Designing a minibinder against an isochorismatase-like protein

The target is an isochorismatase-like domain-containing protein from Nocardioidaceae.

Target sequence, possibly one domain of the protein: MLIDLQEDFLSTPGLARRRAGLLAAVHWWVGQARRHGAPVVEVRTVLPRDPATWALNMRDDDSPVALEGTDGAGPVSELADVDTILVTKRRDDAFLDTELLEVLRAHDVDRLLLAGVATQACVAMTAASAYAHDFRVSLAGGAVASDDDHAHQEALRWLAEEYRQDVREPREGWPTA

Starting binder sequence: SDDIANMVKKFTPEQKEELALIVAEQAKYFEENYADDEDVSDEDAEEYQEFLEDVEEALRKSQ

All the structures and binding effects described here are predicted by computation, and none has been measured.

Design 1. We begin with Phe11→Lys. In the starting binder, which is our parent sequence for now, Phe11 sits in a loop and rests against the target's Ala20, Leu23 and Glu78. The mutant scores below the parent sequence and is set aside. It cannot be placed on the target with confidence, so there are no new contacts to inspect. A likely reason is that a charged, flexible lysine makes a poor partner for the nonpolar alanine and leucine that the ring covers.

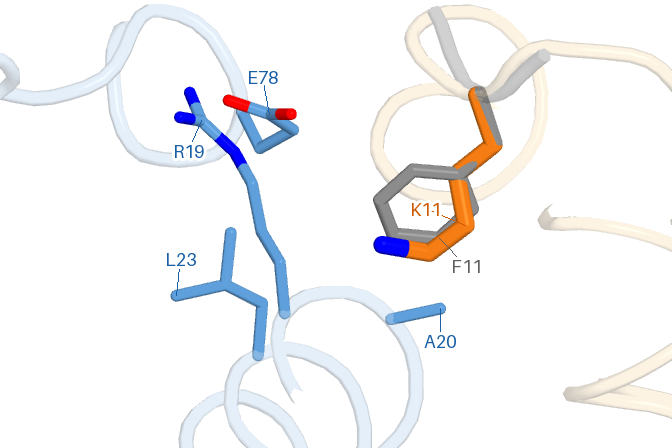
Phe11→Lys laid onto the parent's pose near target Ala20, Leu23 and Glu78, with the old side chain gray, the new one orange and target residues blue. In every panel, a dashed line is a polar contact in that particular model; only those that persist from model to model count as bonds in the text.

Design 2. Next comes Leu19→Ile, in the binder's second helix, where the leucine touches target Ala20. Predicted binding is weaker, and we keep the leucine. No reliable bound arrangement emerges. The two side chains are equal in size and both hydrophobic, which suggests that shape matters: isoleucine branches closer to the backbone and is somewhat less comfortable in a helix.

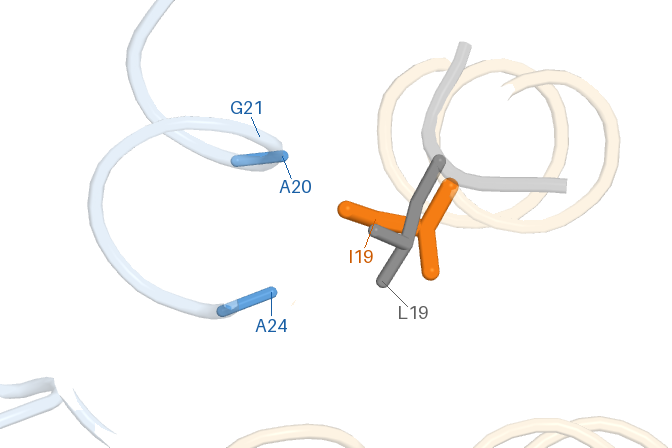
Leu19→Ile beside target Ala20, Gly21 and Ala24.

Design 3. Asp39→Asn removes a negative charge from a binder loop, at a position with no lasting contact with the target. Predicted binding is essentially unchanged, and the mutation is not carried forward. The asparagine finds no regular partner either, which is probably why the swap matters so little in this sequence.

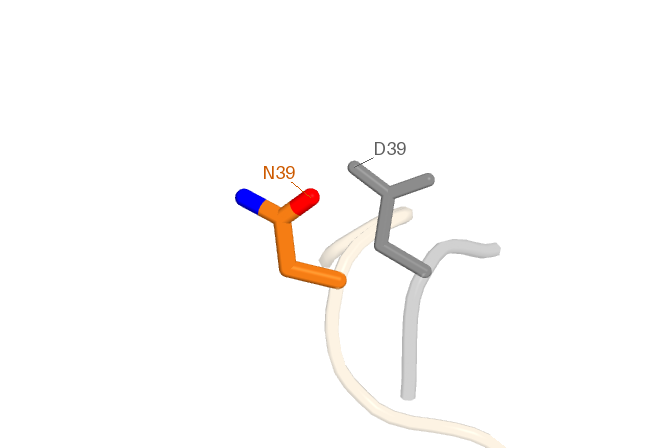
Asp39→Asn, with no target residue near enough to draw.

Design 4. Now consider Phe51→His, in the binder's third helix. The phenylalanine lies against target Trp28. This design is predicted to bind more weakly, so the parent sequence stays. Its position on the target is uncertain. Histidine is still aromatic, but it is smaller and more polar, and it probably offers the tryptophan a poorer hydrophobic surface.

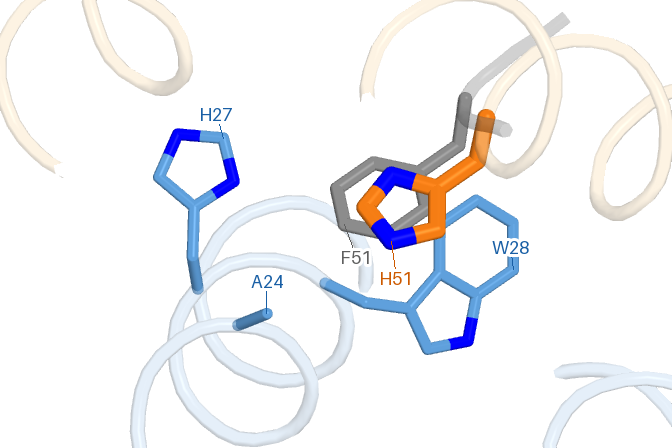
Phe51→His with target Ala24, His27 and Trp28.

Design 5. Here we have Met7→Gly + Phe11→Gln + Tyr29→Ile. Met7, in the binder's first helix, contacts target Leu23, Ala24, His27 and Glu78, a patch that it partly shares with binder Phe11. Tyr29, in the second helix, leans on target Arg171 and hydrogen-bonds to it. Predicted binding is reduced, and the mutations are dropped. The modelled complex is too uncertain to read. Glycine and glutamine both take away nonpolar surface, and isoleucine cannot make the tyrosine's hydrogen bond, so any of the three could contribute.

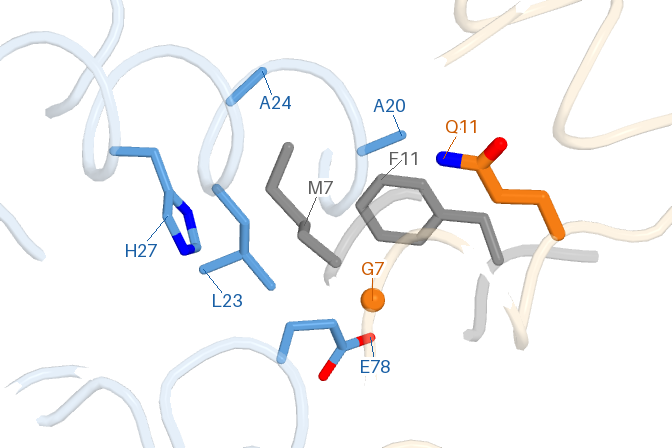
Met7→Gly and Phe11→Gln laid onto the parent's pose, with target Ala20, Leu23, Ala24, His27 and Glu78.

Design 6. This design carries Lys10→Arg + Glu47→Ile. In the binder's first helix, Lys10 lies along target Ser77 and Glu78 and hydrogen-bonds to the serine's backbone. In its third helix, Glu47 touches target Trp28 and Arg35. The pair scores below the parent sequence and is not kept. We get no dependable picture of the new contacts. Arginine's broader tip may fit the target loop less well, or isoleucine may be a poor neighbour for the target's Arg35, but we cannot separate these possibilities.

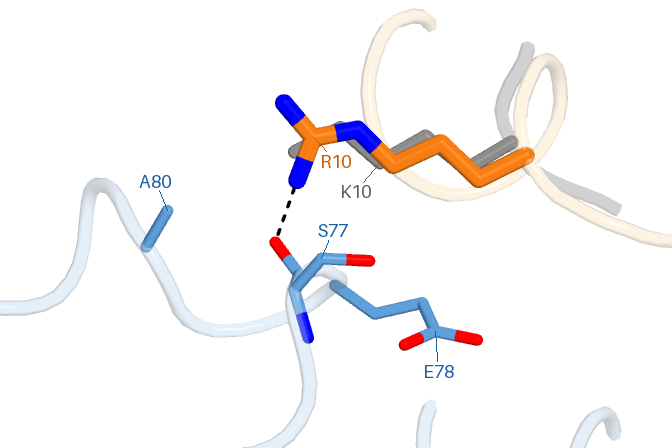
Lys10→Arg near target Ser77, Glu78 and Ala80.

Design 7. With Phe51→Trp we return to the binder ring that meets target Trp28. Predicted binding is about the same, and phenylalanine stays. The tryptophan touches target Ala24 as well as Trp28 and hydrogen-bonds to target His27, while binder Asp3 and Ile4 also pick up contacts. But binder Asn6 loses its hydrogen bond to target Asp81, and binder Met7 and Lys10 each give up some packing. The gains and losses may simply cancel. Taken with the histidine result, this suggests that the site accepts a large, mostly nonpolar ring.

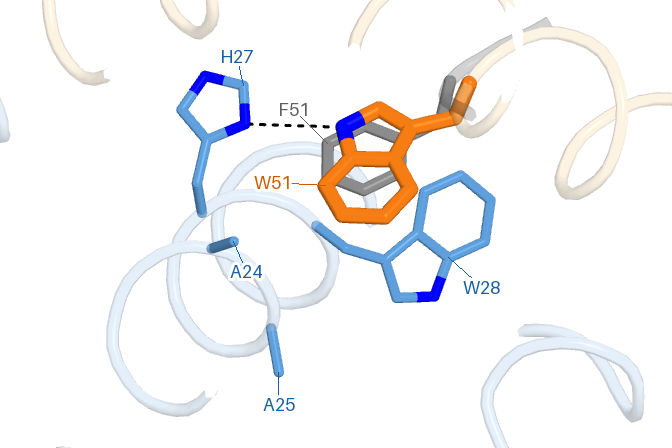
Phe51→Trp among target Ala24, Ala25, His27 and Trp28.

Design 8. Phe30→Leu replaces a ring in the binder's second helix that rests against target Arg171. Predicted binding is far stronger, and this design becomes the parent sequence. The leucine touches the same arginine, so the contacts at this position do not explain the gain. Perhaps the smaller side chain lets the binder's helices settle together more favorably, but that is conjecture.

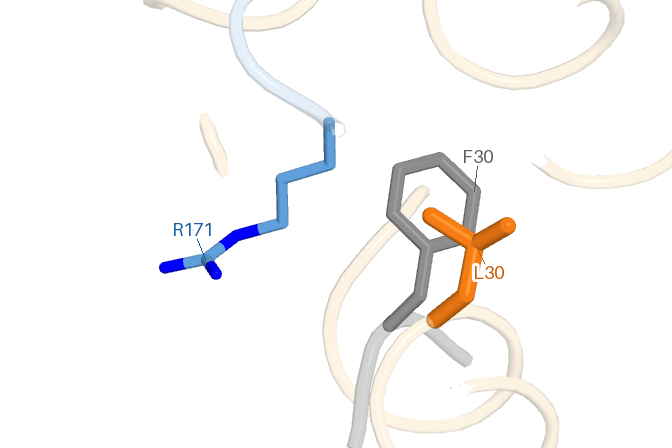
Phe30→Leu next to target Arg171.

Design 9. On that background we try Asp44→Lys + Glu47→Trp, both in the binder's third helix. In the parent sequence, Asp44 contacts target Glu172 and Gly173, and Glu47 forms a salt bridge with target Arg35. The design scores far below the parent sequence and is discarded. No convincing placement on the target is found. Tryptophan cannot make the salt bridge and may crowd the site, although the charge reversal at binder position 44 could matter as well.

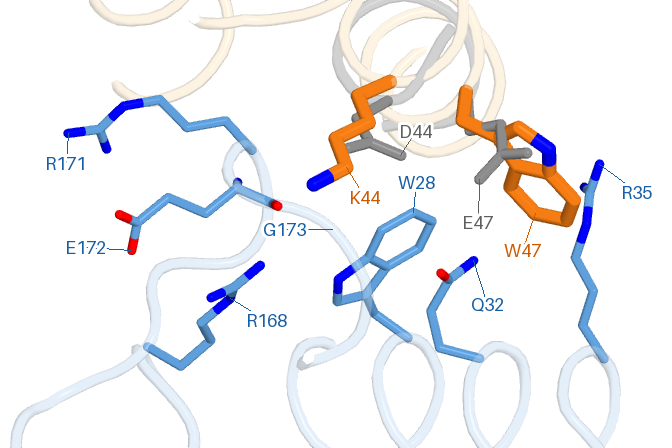
Glu47→Trp and Asp44→Lys laid onto the parent's pose, with target residues including Trp28, Arg35, Glu172 and Gly173.

Design 10. Staying in that helix, we take Glu47→Asp + Tyr48→Ile. The glutamate pairs with target Arg35, and the tyrosine nestles against target Trp28, Pro170 and Arg171. Predicted binding is greatly reduced, and neither mutation is kept. Again the bound structure is unreliable. Aspartate retains the charge but has a shorter reach, and isoleucine lacks the broad ring that spans two target helices. Either change could plausibly loosen this end of the interface.

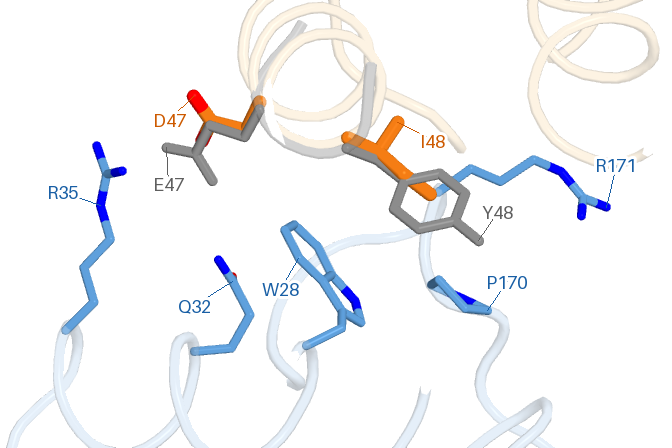
Tyr48→Ile and Glu47→Asp laid onto the parent's pose, near target Trp28, Arg35, Pro170 and Arg171.

Design 11. Phe11→Leu revisits the binder loop residue that covers target Ala20, Leu23 and Glu78. The mutant is predicted to bind more weakly, so the phenylalanine remains. Of those target residues, leucine reaches only Ala20. Binder Lys10 also slips off target Glu78, and binder Leu19 off target Ala24. Since both lysine and leucine score lower here, hydrophobicity alone seems insufficient, and the ring's size and flat shape probably count.

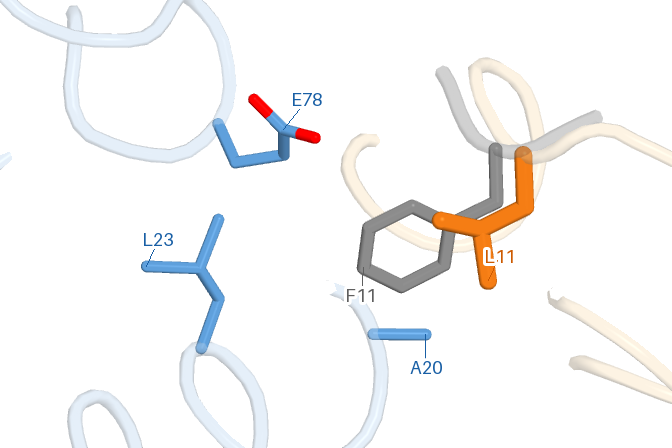
Phe11→Leu with target Ala20, Leu23 and Glu78.

Design 12. Near the start of the binder's first helix we make Asp3→Trp. The aspartate forms a salt bridge with target Arg34, but also sits close to the like charge of target Asp81. Predicted binding is weaker, and the parent sequence stands. The tryptophan spreads over target His27, Val30, Arg34 and Val82, while binder Glu47 loses its packing against target Arg35. Apparently the added surface does not make up for what is lost, including the aspartate's salt bridge.

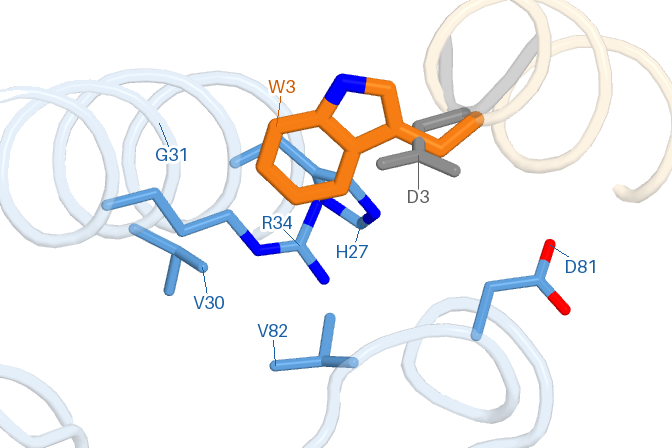
Asp3→Trp among target His27, Val30, Arg34, Asp81 and Val82.

Design 13. Asp39→Asn comes up again, now in a binder carrying Leu30. The loop aspartate still has no consistent target partner. This time predicted binding is improved, and Asn39 joins the parent sequence. The asparagine lies against target Glu172. Elsewhere, binder Gln15 gains contact with target Ala20, and binder Glu47 trades its packing on target Arg35 for a hydrogen bond to target Gln32. A neutral amide should approach a glutamate more easily than an aspartate can. Because the same mutation makes no difference in design 3, that advantage seems to depend on the background, perhaps on how Leu30 positions the loop.

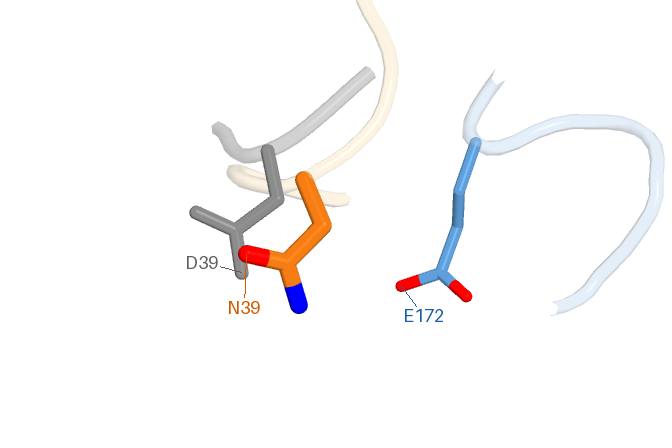
Asp39→Asn beside target Glu172.

Design 14. Next is Phe11→Gln + Leu19→Ile + Tyr48→Phe. On the target, the phenylalanine touches Ala20, Leu23 and Glu78, the leucine touches Ala20 and Ala24, and the tyrosine touches Trp28, Pro170 and Arg171. The combination is predicted to bind far more weakly and is left behind. Its placement is too doubtful to assign contacts. Single mutations at binder positions 11 and 19 already score lower, so those are reasonable suspects. We cannot tell whether the tyrosine's hydroxyl matters.

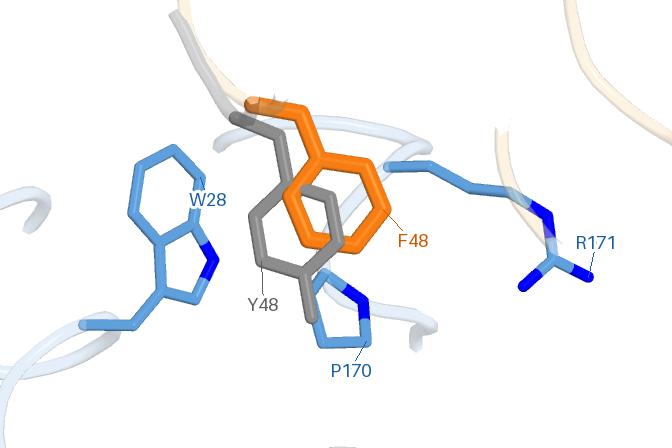
Tyr48→Phe laid onto the parent's pose, with target Trp28, Pro170 and Arg171.

Design 15. Pro13→Asp + Asp42→Glu + Leu59→Ile alters one position in the binder's second helix and two in its third. None of the original residues stays in touch with the target. The design scores about level with the parent sequence and is not adopted. The replacements do not engage the target either, which is consistent with these mutations being tolerated as a group.

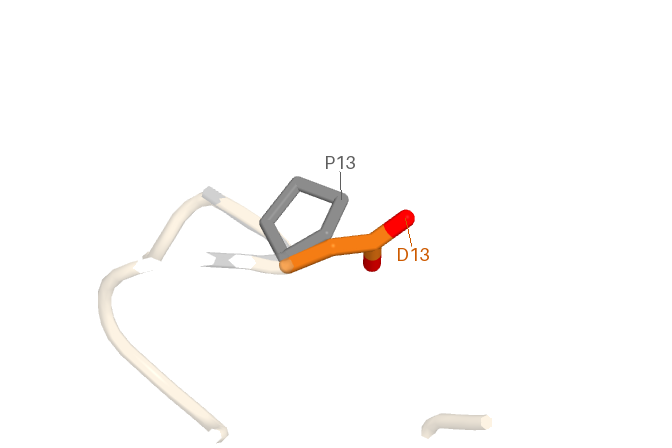
Pro13→Asp, with no target residue within drawing distance.

Design 16. Gln26→Glu + Glu38→Pro changes the binder's second helix and the loop after it. Neither original residue has a persistent target contact. The design is predicted to bind more tightly, and both mutations enter the parent sequence. The new residues have no such contact either, and binder Gln15 loosens from target Ala20, so the contacts offer no explanation. Proline may stiffen the loop next to binder Asn39, or moving a negative charge may help, but neither mutation is tested alone.

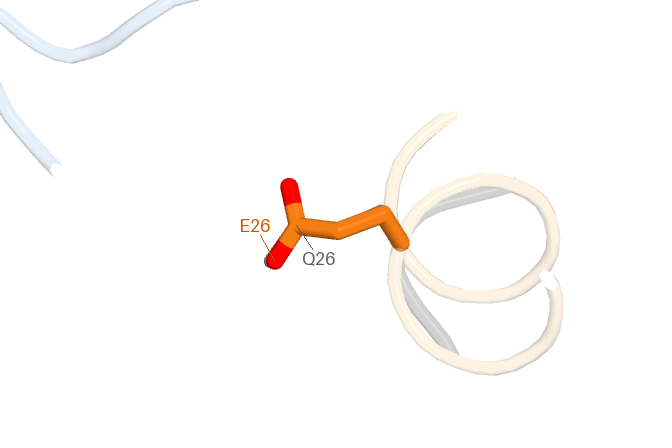
Gln26→Glu, with no target residue close enough to show.

Design 17. Now we combine Gln15→Glu + Glu47→Ala + Tyr48→Ile. The glutamine, in the binder's second helix, only grazes target Ala16, Arg19 and Ala20, and the glutamate just brushes target Trp28 and Gln32. The tyrosine still sits against target Trp28, Pro170 and Arg171. Predicted binding is much weaker, and we keep the parent sequence. The prediction yields no trustworthy complex. Losing the tyrosine is the likeliest cause, since it is the most engaged of the three and is also replaced in design 10. However, binder position 47 changes both times too.

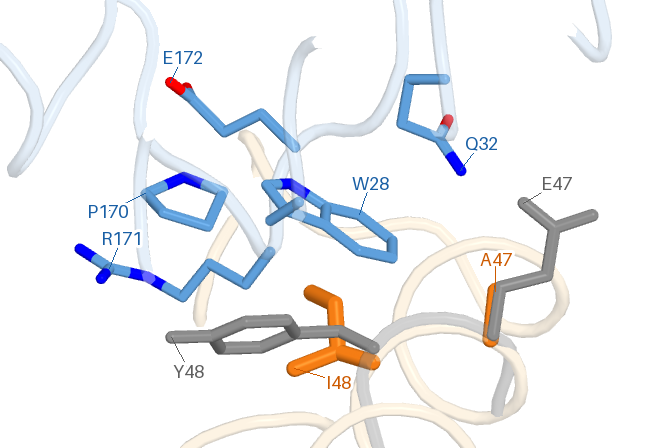
Tyr48→Ile and Glu47→Ala laid onto the parent's pose, near target Trp28, Gln32, Pro170 and Arg171.

Design 18. Ser41→Thr + Asp42→Glu + Asp54→Glu makes conservative swaps in the binder's third helix and the loop leading into it. None of these residues holds a regular contact with the target. The design scores above the parent sequence and takes its place. The new side chains also lack stable target contacts, so the cause is unclear. Glutamate favors helices more than aspartate does and might steady the third helix, but the gain can only be assigned to the three mutations together.

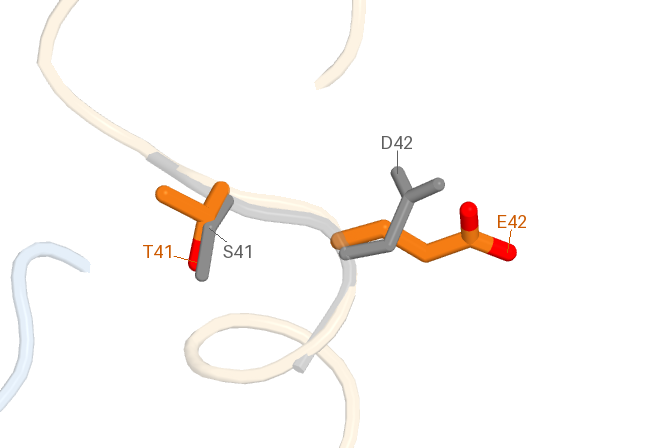
Ser41→Thr and Asp42→Glu, with no target residue near enough to include.

Design 18 is the best overall. It scores far above the starting binder, and its interface is predicted with confidence. Relative to the start, it carries Gln26→Glu + Phe30→Leu + Glu38→Pro + Asp39→Asn + Ser41→Thr + Asp42→Glu + Asp54→Glu.

Final binder sequence: SDDIANMVKKFTPEQKEELALIVAEEAKYLEENYADDPNVTEEDAEEYQEFLEEVEEALRKSQ

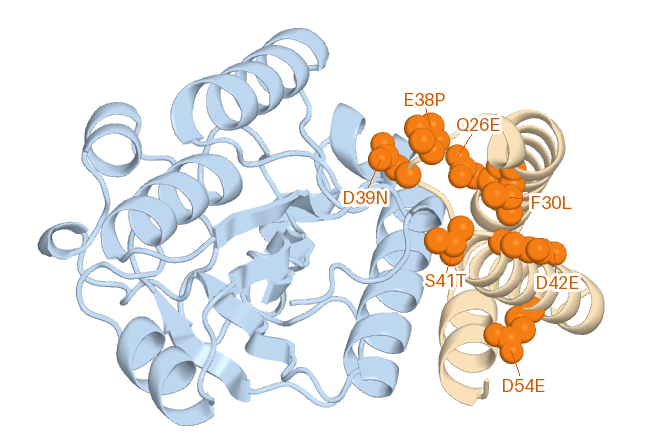
The whole final complex, with the target pale blue, the binder pale orange and the side chains that differ from the start as orange spheres.

So what does this target want from a binder? The predictions favor hydrophobic cover over two neighbouring patches. The target surface around Ala20, Leu23 and Ala24 is met by binder Met7, Phe11 and Leu19, with phenylalanine preferred to leucine or lysine at position 11 and leucine to isoleucine at position 19. The surface around target Trp28, Pro170 and Arg171 is met by the binder's aromatic Tyr29, Tyr48 and Phe51. At position 51, tryptophan does about as well as phenylalanine, while histidine scores lower.

Around those patches, the favored design uses polar side chains. Binder Asp3 pairs with target Arg34, and binder Asp37 with target Arg171. The binder's Asn6, Lys10 and Glu47 hydrogen-bond to the target's Asp81, Ser77 backbone and Gln32, respectively. The predictions also favor leucine over phenylalanine at binder position 30 and, with that leucine present, a neutral asparagine at position 39, which joins binder Val40 and Asp44 against target Glu172.

The predictions argue against shrinking the binder's rings at positions 11 and 51, and against trading the salt bridge at position 3 for a bulky aromatic. Binder positions 47 and 48 call for caution too, although that evidence comes only from combined mutations. What they favor is keeping the central hydrophobic contacts intact while adjusting the rim and the supporting helices and loops, where even residues without a steady hold on the target can improve predicted binding.